# Editing a minibinder against a DUF3408 domain-containing protein

The target is a DUF3408 domain-containing protein from Duncaniella.

Target sequence: MKNDNPEMSVDAVQPPAEPQFSEETKRQYAAAFLTSFPVGERKSVQATAELVQTLKRVVNLIGNGTVTVGSFVQSIVESHILEHKVLIESLREASLRSDSNPSAMDALPHEAKVYQAKYLTGDCKVRTLKGIYMNRDLVNQIKRIVFDVNGEHPTCGSYLEAIVMEHLTVCEDLISEMVNDKHRKNKI

Starting binder: MSREERAKILRRFLRRLKLNVKFFLFIYYRMLRQGASEAALQQVYEPFLQAVEEEEENFERAMR

The predicted pose of the binder on its target:
Amino acid sequence: MKNDNPEMSVDAVQPPAEPQFSEETKRQYAAAFLTSFPVGERKSVQATAELVQTLKRVVNLIGNGTVTVGSFVQSIVESHILEHKVLIESLREASLRSDSNPSAMDALPHEAKVYQAKYLTGDCKVRTLKGIYMNRDLVNQIKRIVFDVNGEHPTCGSYLEAIVMEHLTVCEDLISEMVNDKHRKNKI
Amino acid sequence: MSREERAKILRRFLRRLKLNVKFFLFIYYRMLRQGASEAALQQVYEPFLQAVEEEEENFERAMR
């Protein structure tokens, strides 16, 4: 049971009296995820309208008018793939071998099975979808990962959604503090 | 201070340290891929060390 509790409760929510994150941590986050970059060839991935609305809100609140939803998501996905490269490669290899050895997936380490259950077993059946445009090579990389692990009808949208939702959850307190910082600077 | 409060402070510190490391590594390897100079890489590394030091100071202050 997850717990912690109420981060959105009116009684529990208040701006921190003192910062919870260093200014350098906030600068690193902005450099990593809130930096615009040159437009190259792009492809879209379909995601839920609700996720896209959340991403637009985050980008609008802390993105300084220069970052797009697409570049924000691209950085999140690139960071995720870098962090989990070994697990992703293990899953792809085991799945490709399972065509000739059905037990190959059962031999995976616990961590790879947890990753697969979290990111690669969802099915995007939402009716209201919106496109997120990212670098073409990254979109193709996502498609290859999903196809290699899940087969011919990949769940690229649900893979992307799981990645982005985890990032937003893990960084929730940091993003909230950055939003609050902007409100303080905008007041006299 | 209770054991529960100490555990909460420790978990907060470890989480923040993990975020600092994660952001730094992503920026650093992206810059390497883009062919950044040694001087440019050093300019990212120094602020990362400062952020870690600030988190250590915050942790020590919370634990006293």
């Amino acid at each position: 049971m997850k717990n912690d509790n109420p981060e959105m409760s009116v009684d529990a929510v208040q701006p921190p009296a003192e910062p919870q994150f260093s200014e350098e941590t906030k600068r690193q986050y902005a450099a990593a995820f809130l930096t615009s970059f040159p437009v190259g060839e792009r492809k879209s991935v379909q995601a839920t309208a609700e996720l896209v609305q959340t991403l637009k809100r985050v980008v609008n609140l802390i993105g300084n008018g220069t970052v797009t939803v697409g570049s924000f998501v691209q950085s999140i996905v690139e960071s995720h793939i870098l962090e989990h490269k070994v697990l992703i490669e293990s899953l792809r290899e085991a799945s490709l071998r399972s065509d000739s050895n059905p037990s190959a997936m059962d031999a995976l380490p616990h961590e790879a099975k947890v990753y697969q259950a979290k990111y690669l077993t969802g099915d995007c059946k939402v009716r209201t979808l919106k496109g997120i445009y990212m670098n073409r090579d990254l979109v193709n990389q996502i498609k290859r990962i999903v196809f290699d692990v899940n087969g011919e009808h990949p769940t690229c949208g649900s893979y992307l959604e799981a990645i982005v939702m985890e990032h937003l959850t893990v960084c929730e307190d940091l993003i909230s503090e950055m939003v609050n910082d902007k409100h303080r600077k905008n007041k006299i | 201070m209770s054991r529960e409060e100490r555990a909460k402070i420790l978990r907060r510190f470890l989480r923040r340290l993990k975020l600092n490391v994660k952001f730094f590594l992503f920026i650093y390897y992206r810059m390497l891929r883009q062919g950044a100079s040694e001087a440019a890489l050093q300019q990212v590394y120094e602020p990362f060390l400062q952020a870690v030091e600030e988190e250590e100071e915050n942790f020590e202050r919370a634990m006293r």

All structures and outcomes here come from computation, not from measurement.

## Phenylalanine 26 to aspartate

Phe26, on the binder's first helix, packs against target Ala32, Phe33, Ser75, Glu78 and Ser79. Binding-wise, the aspartate mutant is predicted to be severely impaired, so the starting design remains the baseline. No reliable pose emerges, probably because a negative charge is costly in a partly nonpolar site beside Glu78.

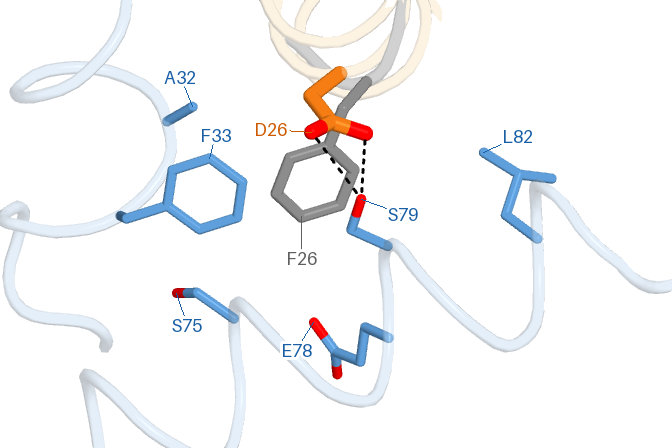
Phenylalanine 26 (gray) to aspartate (orange), with target Ala32, Phe33, Ser75, Glu78, Ser79 and Leu82 (blue). The close-ups each come from a single predicted structure, whose polar contacts are dashed; only those that persist from model to model count as bonds in the text.

## Proline 47 to serine

Pro47, on the binder's second helix, rests against target Glu24. The predicted outcome is a gain of affinity, and this mutant becomes the baseline. Ser47 hydrogen-bonds to Glu24, while binder Arg16 reaches the target's Pro19 backbone and binder Ile27 meets Ala31. The hydroxyl may suit its acidic neighbor, and removing proline may relax the helix.

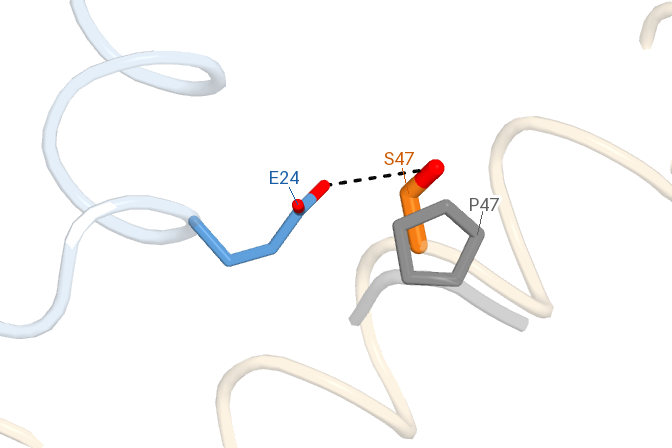
Proline 47 to serine, with target Glu24.

## Arginine 15 to lysine, leucine 25 to tyrosine, asparagine 58 to leucine

In the baseline's first helix, Arg15 has no stable partner and Leu25 grazes target Leu82; on the second, Asn58 brushes target Gln20. Carrying these edits, the binder is predicted to be stronger, and all three are kept. Lys15 hydrogen-bonds to the target's Val170 backbone, Tyr25 packs against Leu82, and Leu58 covers Phe21 and Ser22, though binder Phe23 loses Cys171. Added nonpolar packing may help, but no edit is tested alone.

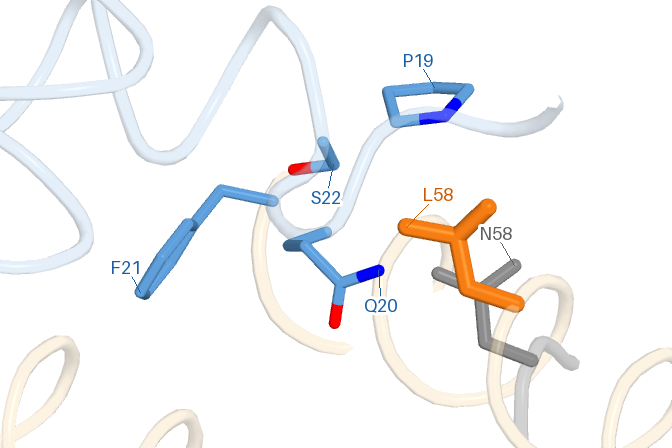
Asparagine 58 to leucine, with target Pro19 through Ser22.

## Arginine 16 to histidine, glutamine 50 to lysine, alanine 51 to tyrosine

Binder Arg16 hydrogen-bonds to the target's Gln20 backbone and lies against Phe21, while binder Gln50 and Ala51 touch Glu24. With these edits, the binder is expected to hold the target far more loosely, and the baseline stays. His16 keeps arginine's contacts and Tyr51 still meets Glu24, but Lys50 finds no lasting partner. Binder Glu55 loses contacts with target Ser22, perhaps because the bulky tyrosine displaces the second helix.

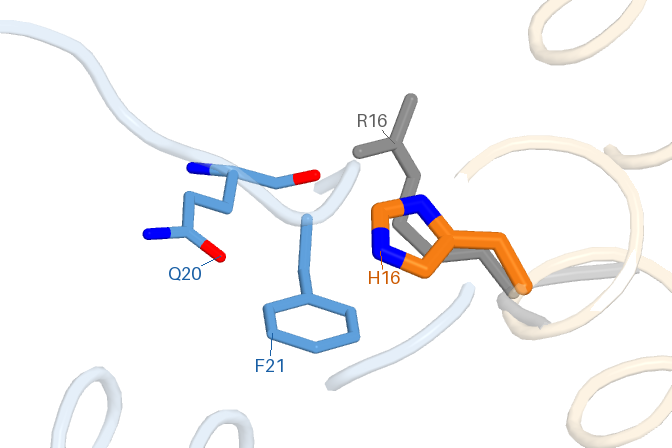
Arginine 16 to histidine, with target Gln20 and Phe21.

## Arginine 30 to glutamate

Binder Arg30 hydrogen-bonds to the backbone of target Ala31 and Ala32. Predicted binding is diminished in this mutant, which is dropped. Glutamate cannot donate those bonds, and it sits near target Glu78, where repulsion probably adds to the cost.

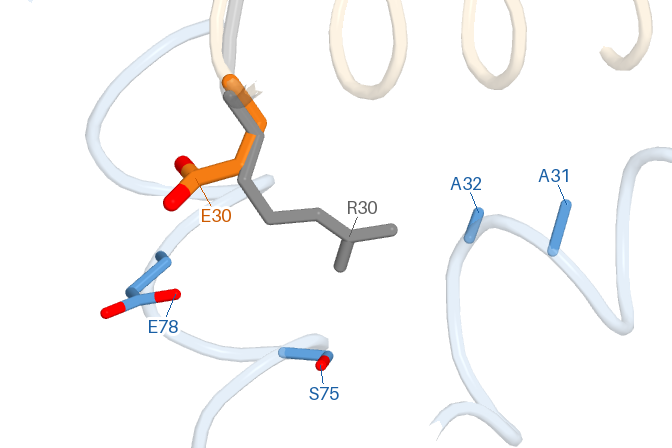
Arginine 30 to glutamate, with target Ala31, Ala32, Ser75 and Glu78.

## Asparagine 20 to serine, isoleucine 27 to leucine, glutamate 54 to tyrosine

Binder Asn20 packs against and hydrogen-bonds to target Thr25, and binder Ile27 covers Ala31 and Ala32. The binder's Glu54 touches Ser22 and bonds to the Glu24 backbone, despite their like charges. These edits weaken predicted binding and are set aside. Ser20 keeps the hydrogen bond and Leu27 the packing. Tyr54 lies against target Phe21 and Ser22 without the backbone bond, and binder Glu55 loses its bonds to Ser22. This thinner polar network may be responsible.

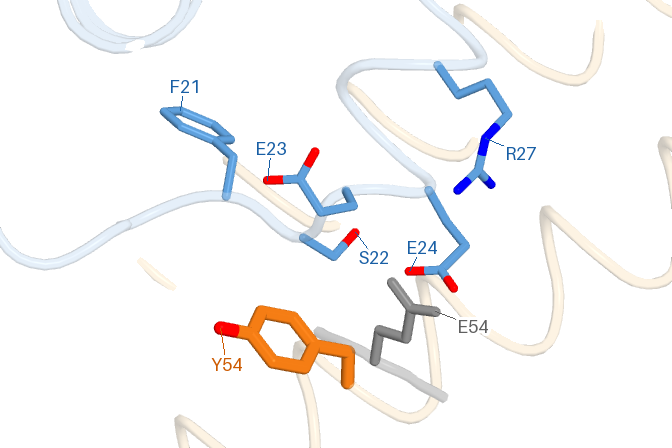
Glutamate 54 to tyrosine, with target Phe21 through Glu24 and Arg27.

## Tyrosine 29 to phenylalanine, arginine 30 to isoleucine, glutamate 54 to asparagine

Binder Tyr29 leans on target Leu82, while binder Arg30 and Glu54 each bond to the target's backbone. Binding-wise, this mutant is predicted to be heavily impaired, and the baseline holds. Phe29 still meets Leu82, Ile30 touches Phe37, and Asn54 retains only packing on Ser22. Losing backbone hydrogen bonds from both binder helices is a plausible cause.

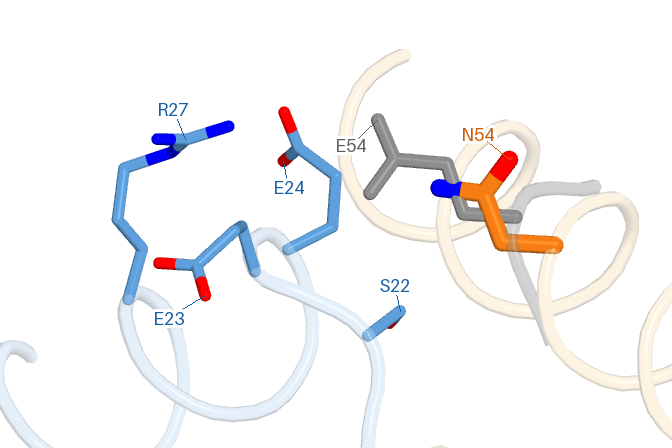
Glutamate 54 to asparagine, with target Ser22, Glu23, Glu24 and Arg27.

## Phenylalanine 26 to leucine, glutamate 54 to alanine, glutamate 55 to lysine

Binder Phe26 occupies the site around target Ala32 and Phe33. Binder Glu54 bonds to the Glu24 backbone, and Glu55 to target Ser22 and Thr25. The predicted outcome is a large loss of affinity, so none is kept. With no dependable pose, contacts cannot explain the result, though alanine and lysine side chains cannot accept hydrogen bonds as glutamate does.

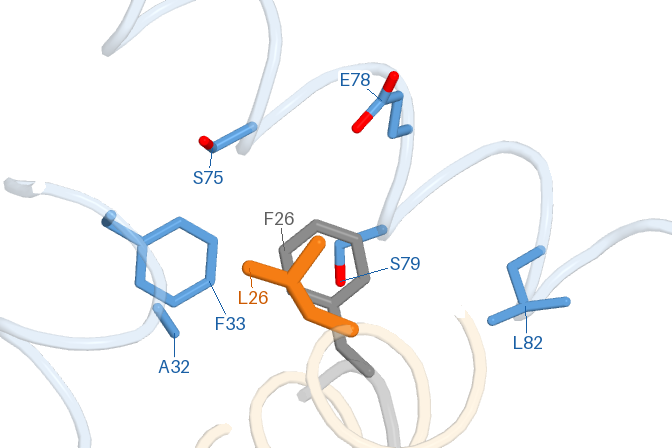
Phenylalanine 26 to leucine, with target Ala32, Phe33, Ser75, Glu78, Ser79 and Leu82.

## Tyrosine 29 to phenylalanine

Binder Tyr29 packs against target Leu82. Carrying phenylalanine, the binder is predicted to be about as strong as the baseline, which stays. The new ring only skims Leu82, suggesting that this contact matters little and that the earlier triple mutant containing Phe29 suffered from its other edits.

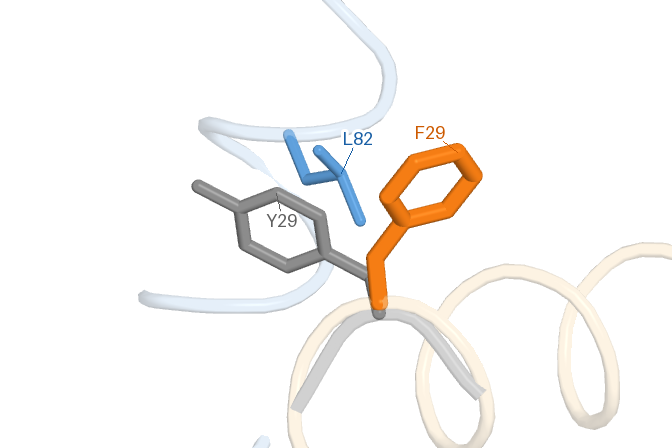
Tyrosine 29 to phenylalanine, with target Leu82.

## Arginine 12 to glutamine, phenylalanine 26 to valine, leucine 32 to isoleucine

On the binder's first helix, Arg12 and Leu32 lack stable target contacts, while Phe26 sits against target Ala32, Phe33 and their neighbors. With these edits, the binder is expected to bind much as before, and the baseline is retained. Gln12 and Ile32 remain unengaged, Val26 reaches only target Ala32 and Ser79, and binder Tyr25 loses Leu82. A small nonpolar residue apparently suffices at position 26.

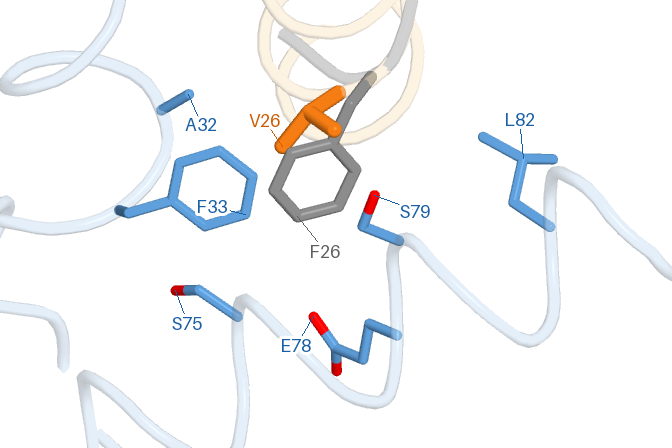
Phenylalanine 26 to valine, with target Ala32, Phe33, Ser75, Glu78, Ser79 and Leu82.

## Arginine 30 to tyrosine, phenylalanine 48 to leucine, leucine 58 to methionine

Binder Arg30 bonds to the target's Ala31 and Ala32 backbone, binder Phe48 grazes Gln28, and binder Leu58 covers Phe21 and Ser22. Predicted binding is greatly diminished, and the mutant is discarded. Tyr30 trades the hydrogen bonds for packing on target Phe37, Leu48 still grazes Gln28, and Met58 shifts to Gln20 and Phe21. Losing arginine is the likeliest cause, though removing Phe48 could also disturb the binder's fold.

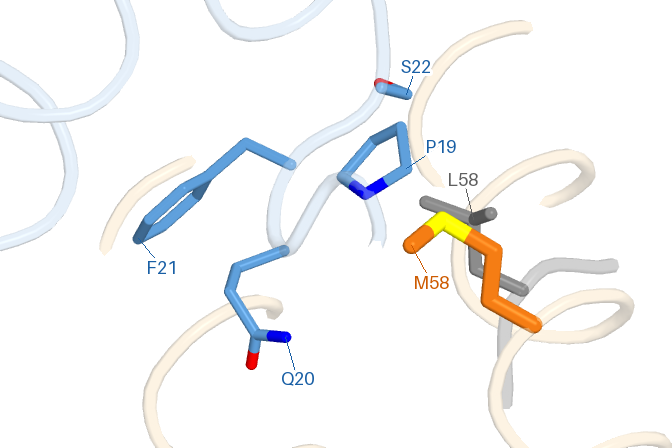
Leucine 58 to methionine, with target Pro19 through Ser22.

## Arginine 16 to alanine, tyrosine 29 to aspartate, glutamine 50 to lysine

Binder Arg16 engages target Gln20 and Phe21, binder Tyr29 touches Leu82, and binder Gln50 touches Glu24. These edits strengthen predicted binding and form the new baseline. Ala16 keeps Phe21, Asp29 keeps Leu82, and Lys50 forms a salt bridge with Glu24, despite nearby target Arg27. Binder Lys15 also pairs with Asp173, and binder Arg12 meets Gln20. Charge pairing may explain the gain, but Lys50 formed no bridge in the mutant with His16 and Tyr51, so context appears to matter.

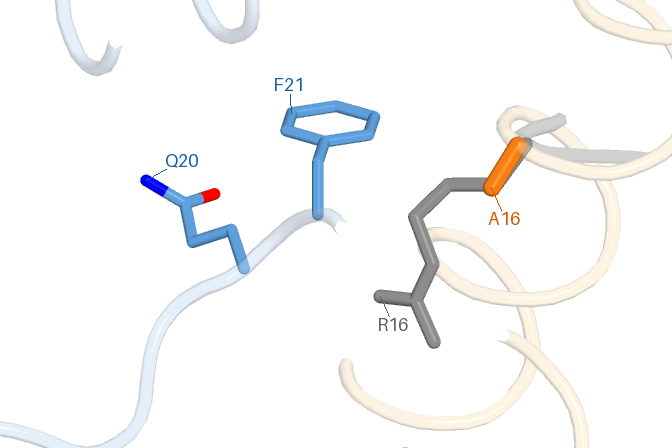
Arginine 16 to alanine, with target Gln20 and Phe21.

## Phenylalanine 26 to valine, serine 47 to glycine, leucine 58 to methionine

Binder Phe26 fills its usual site by target Phe33, Ser47 now only brushes target Glu24 and Gln28, and Leu58 covers target Phe21 and Ser22. Binding-wise, the mutant is predicted to be essentially unchanged, and is not adopted. Val26 again touches only Ala32 and Ser79, Gly47 stays marginal, and binder Arg61 loses its salt bridge with Glu18. Met58 spreads across target Pro19 through Ser22, possibly offsetting the losses.

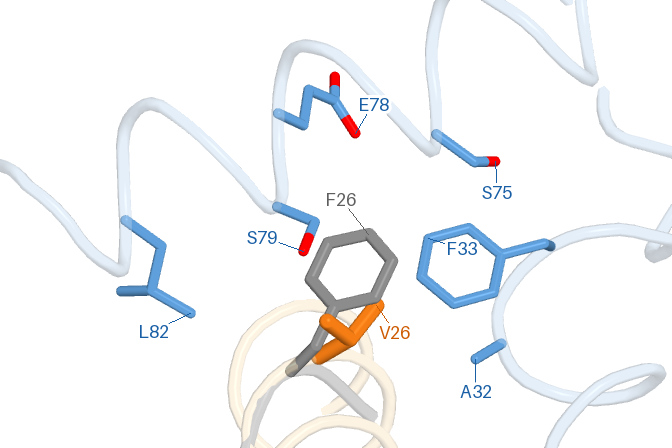
Phenylalanine 26 to valine, with target Ala32, Phe33, Ser75, Glu78, Ser79 and Leu82.

## Aspartate 29 to serine

Binder Asp29 rests on target Leu82. The predicted outcome is no real change in affinity, so aspartate stays. Ser29 hardly reaches Leu82, suggesting that neither the contact nor the charge is important.

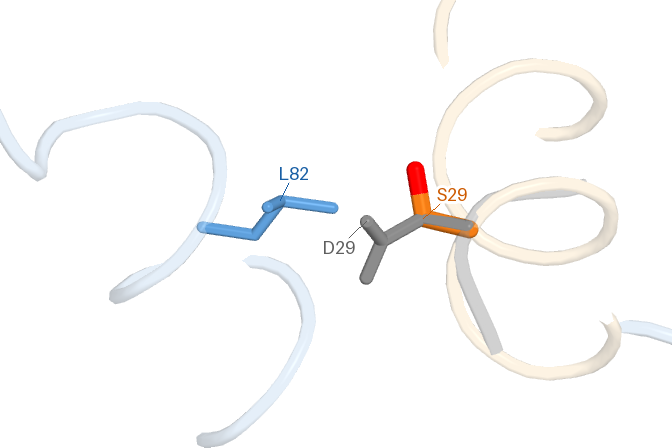
Aspartate 29 to serine, with target Leu82.

## Phenylalanine 26 to tyrosine

Binder Phe26 contacts target Ala32, Phe33, Ser75, Glu78 and Ser79. Carrying tyrosine, the binder is predicted to be about level with the baseline, which stands. Tyr26 keeps this packing and hydrogen-bonds to Glu78, while binder Arg30 meets Phe37. The new bond may merely repay the cost of taking its partners out of water.

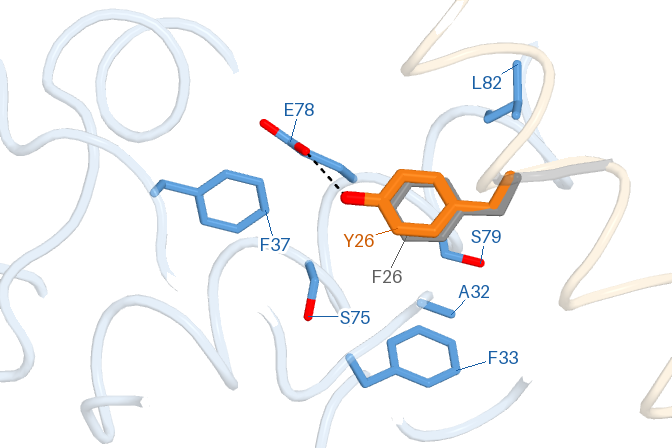
Phenylalanine 26 to tyrosine, with target Ala32, Phe33, Phe37, Ser75, Glu78, Ser79 and Leu82.

## The final design and what the target favors

The best design carries Lys15, Ala16, Tyr25, Asp29, Ser47, Lys50 and Leu58. Its interface is confidently modelled, and its predicted binding is far better than the starting design's.

Final binder: MSREERAKILRRFLKALKLNVKFFYFIYDRMLRQGASEAALQQVYESFLKAVEEEEELFERAMR

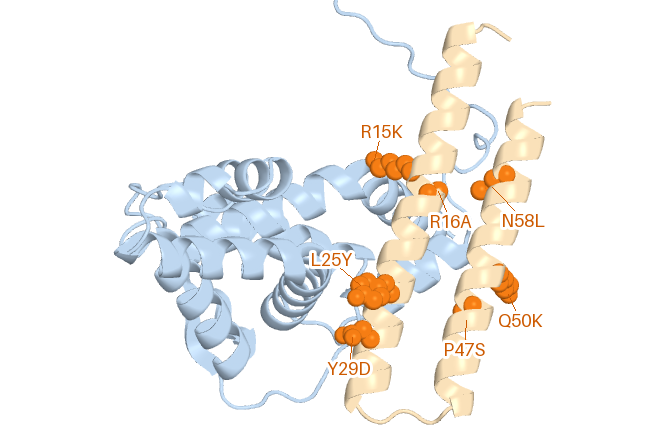
The final complex, with the target pale blue, the binder pale orange and the edited side chains as orange spheres.

On the binder's first helix, the predictions favor a nonpolar center. Phe23, never edited, lies against target Gln28, Tyr29, Phe33 and Leu174, and binder Ile27 covers Ala31 and Ala32. Position 26 accepts phenylalanine, tyrosine or, alongside other edits, valine. Arginine is favored at 30, probably for its backbone bonds, whereas position 29 is permissive. Binder Lys15 and Lys22 complement target Asp173 and Glu83.

On the second helix, the predictions favor serine over proline at 47, lysine at 50 facing target Glu24, and leucine or methionine at 58 over target Phe21. They also support keeping binder Glu54 and Glu55, which hydrogen-bond to the target around Ser22, Glu24 and Thr25, although neither was edited alone.

The clearest thing to avoid is an acidic residue at binder position 26 or 30, near target Glu78. Bulk at 51 and trading backbone hydrogen bonds for packing also look unfavorable, on the weaker evidence of combined edits.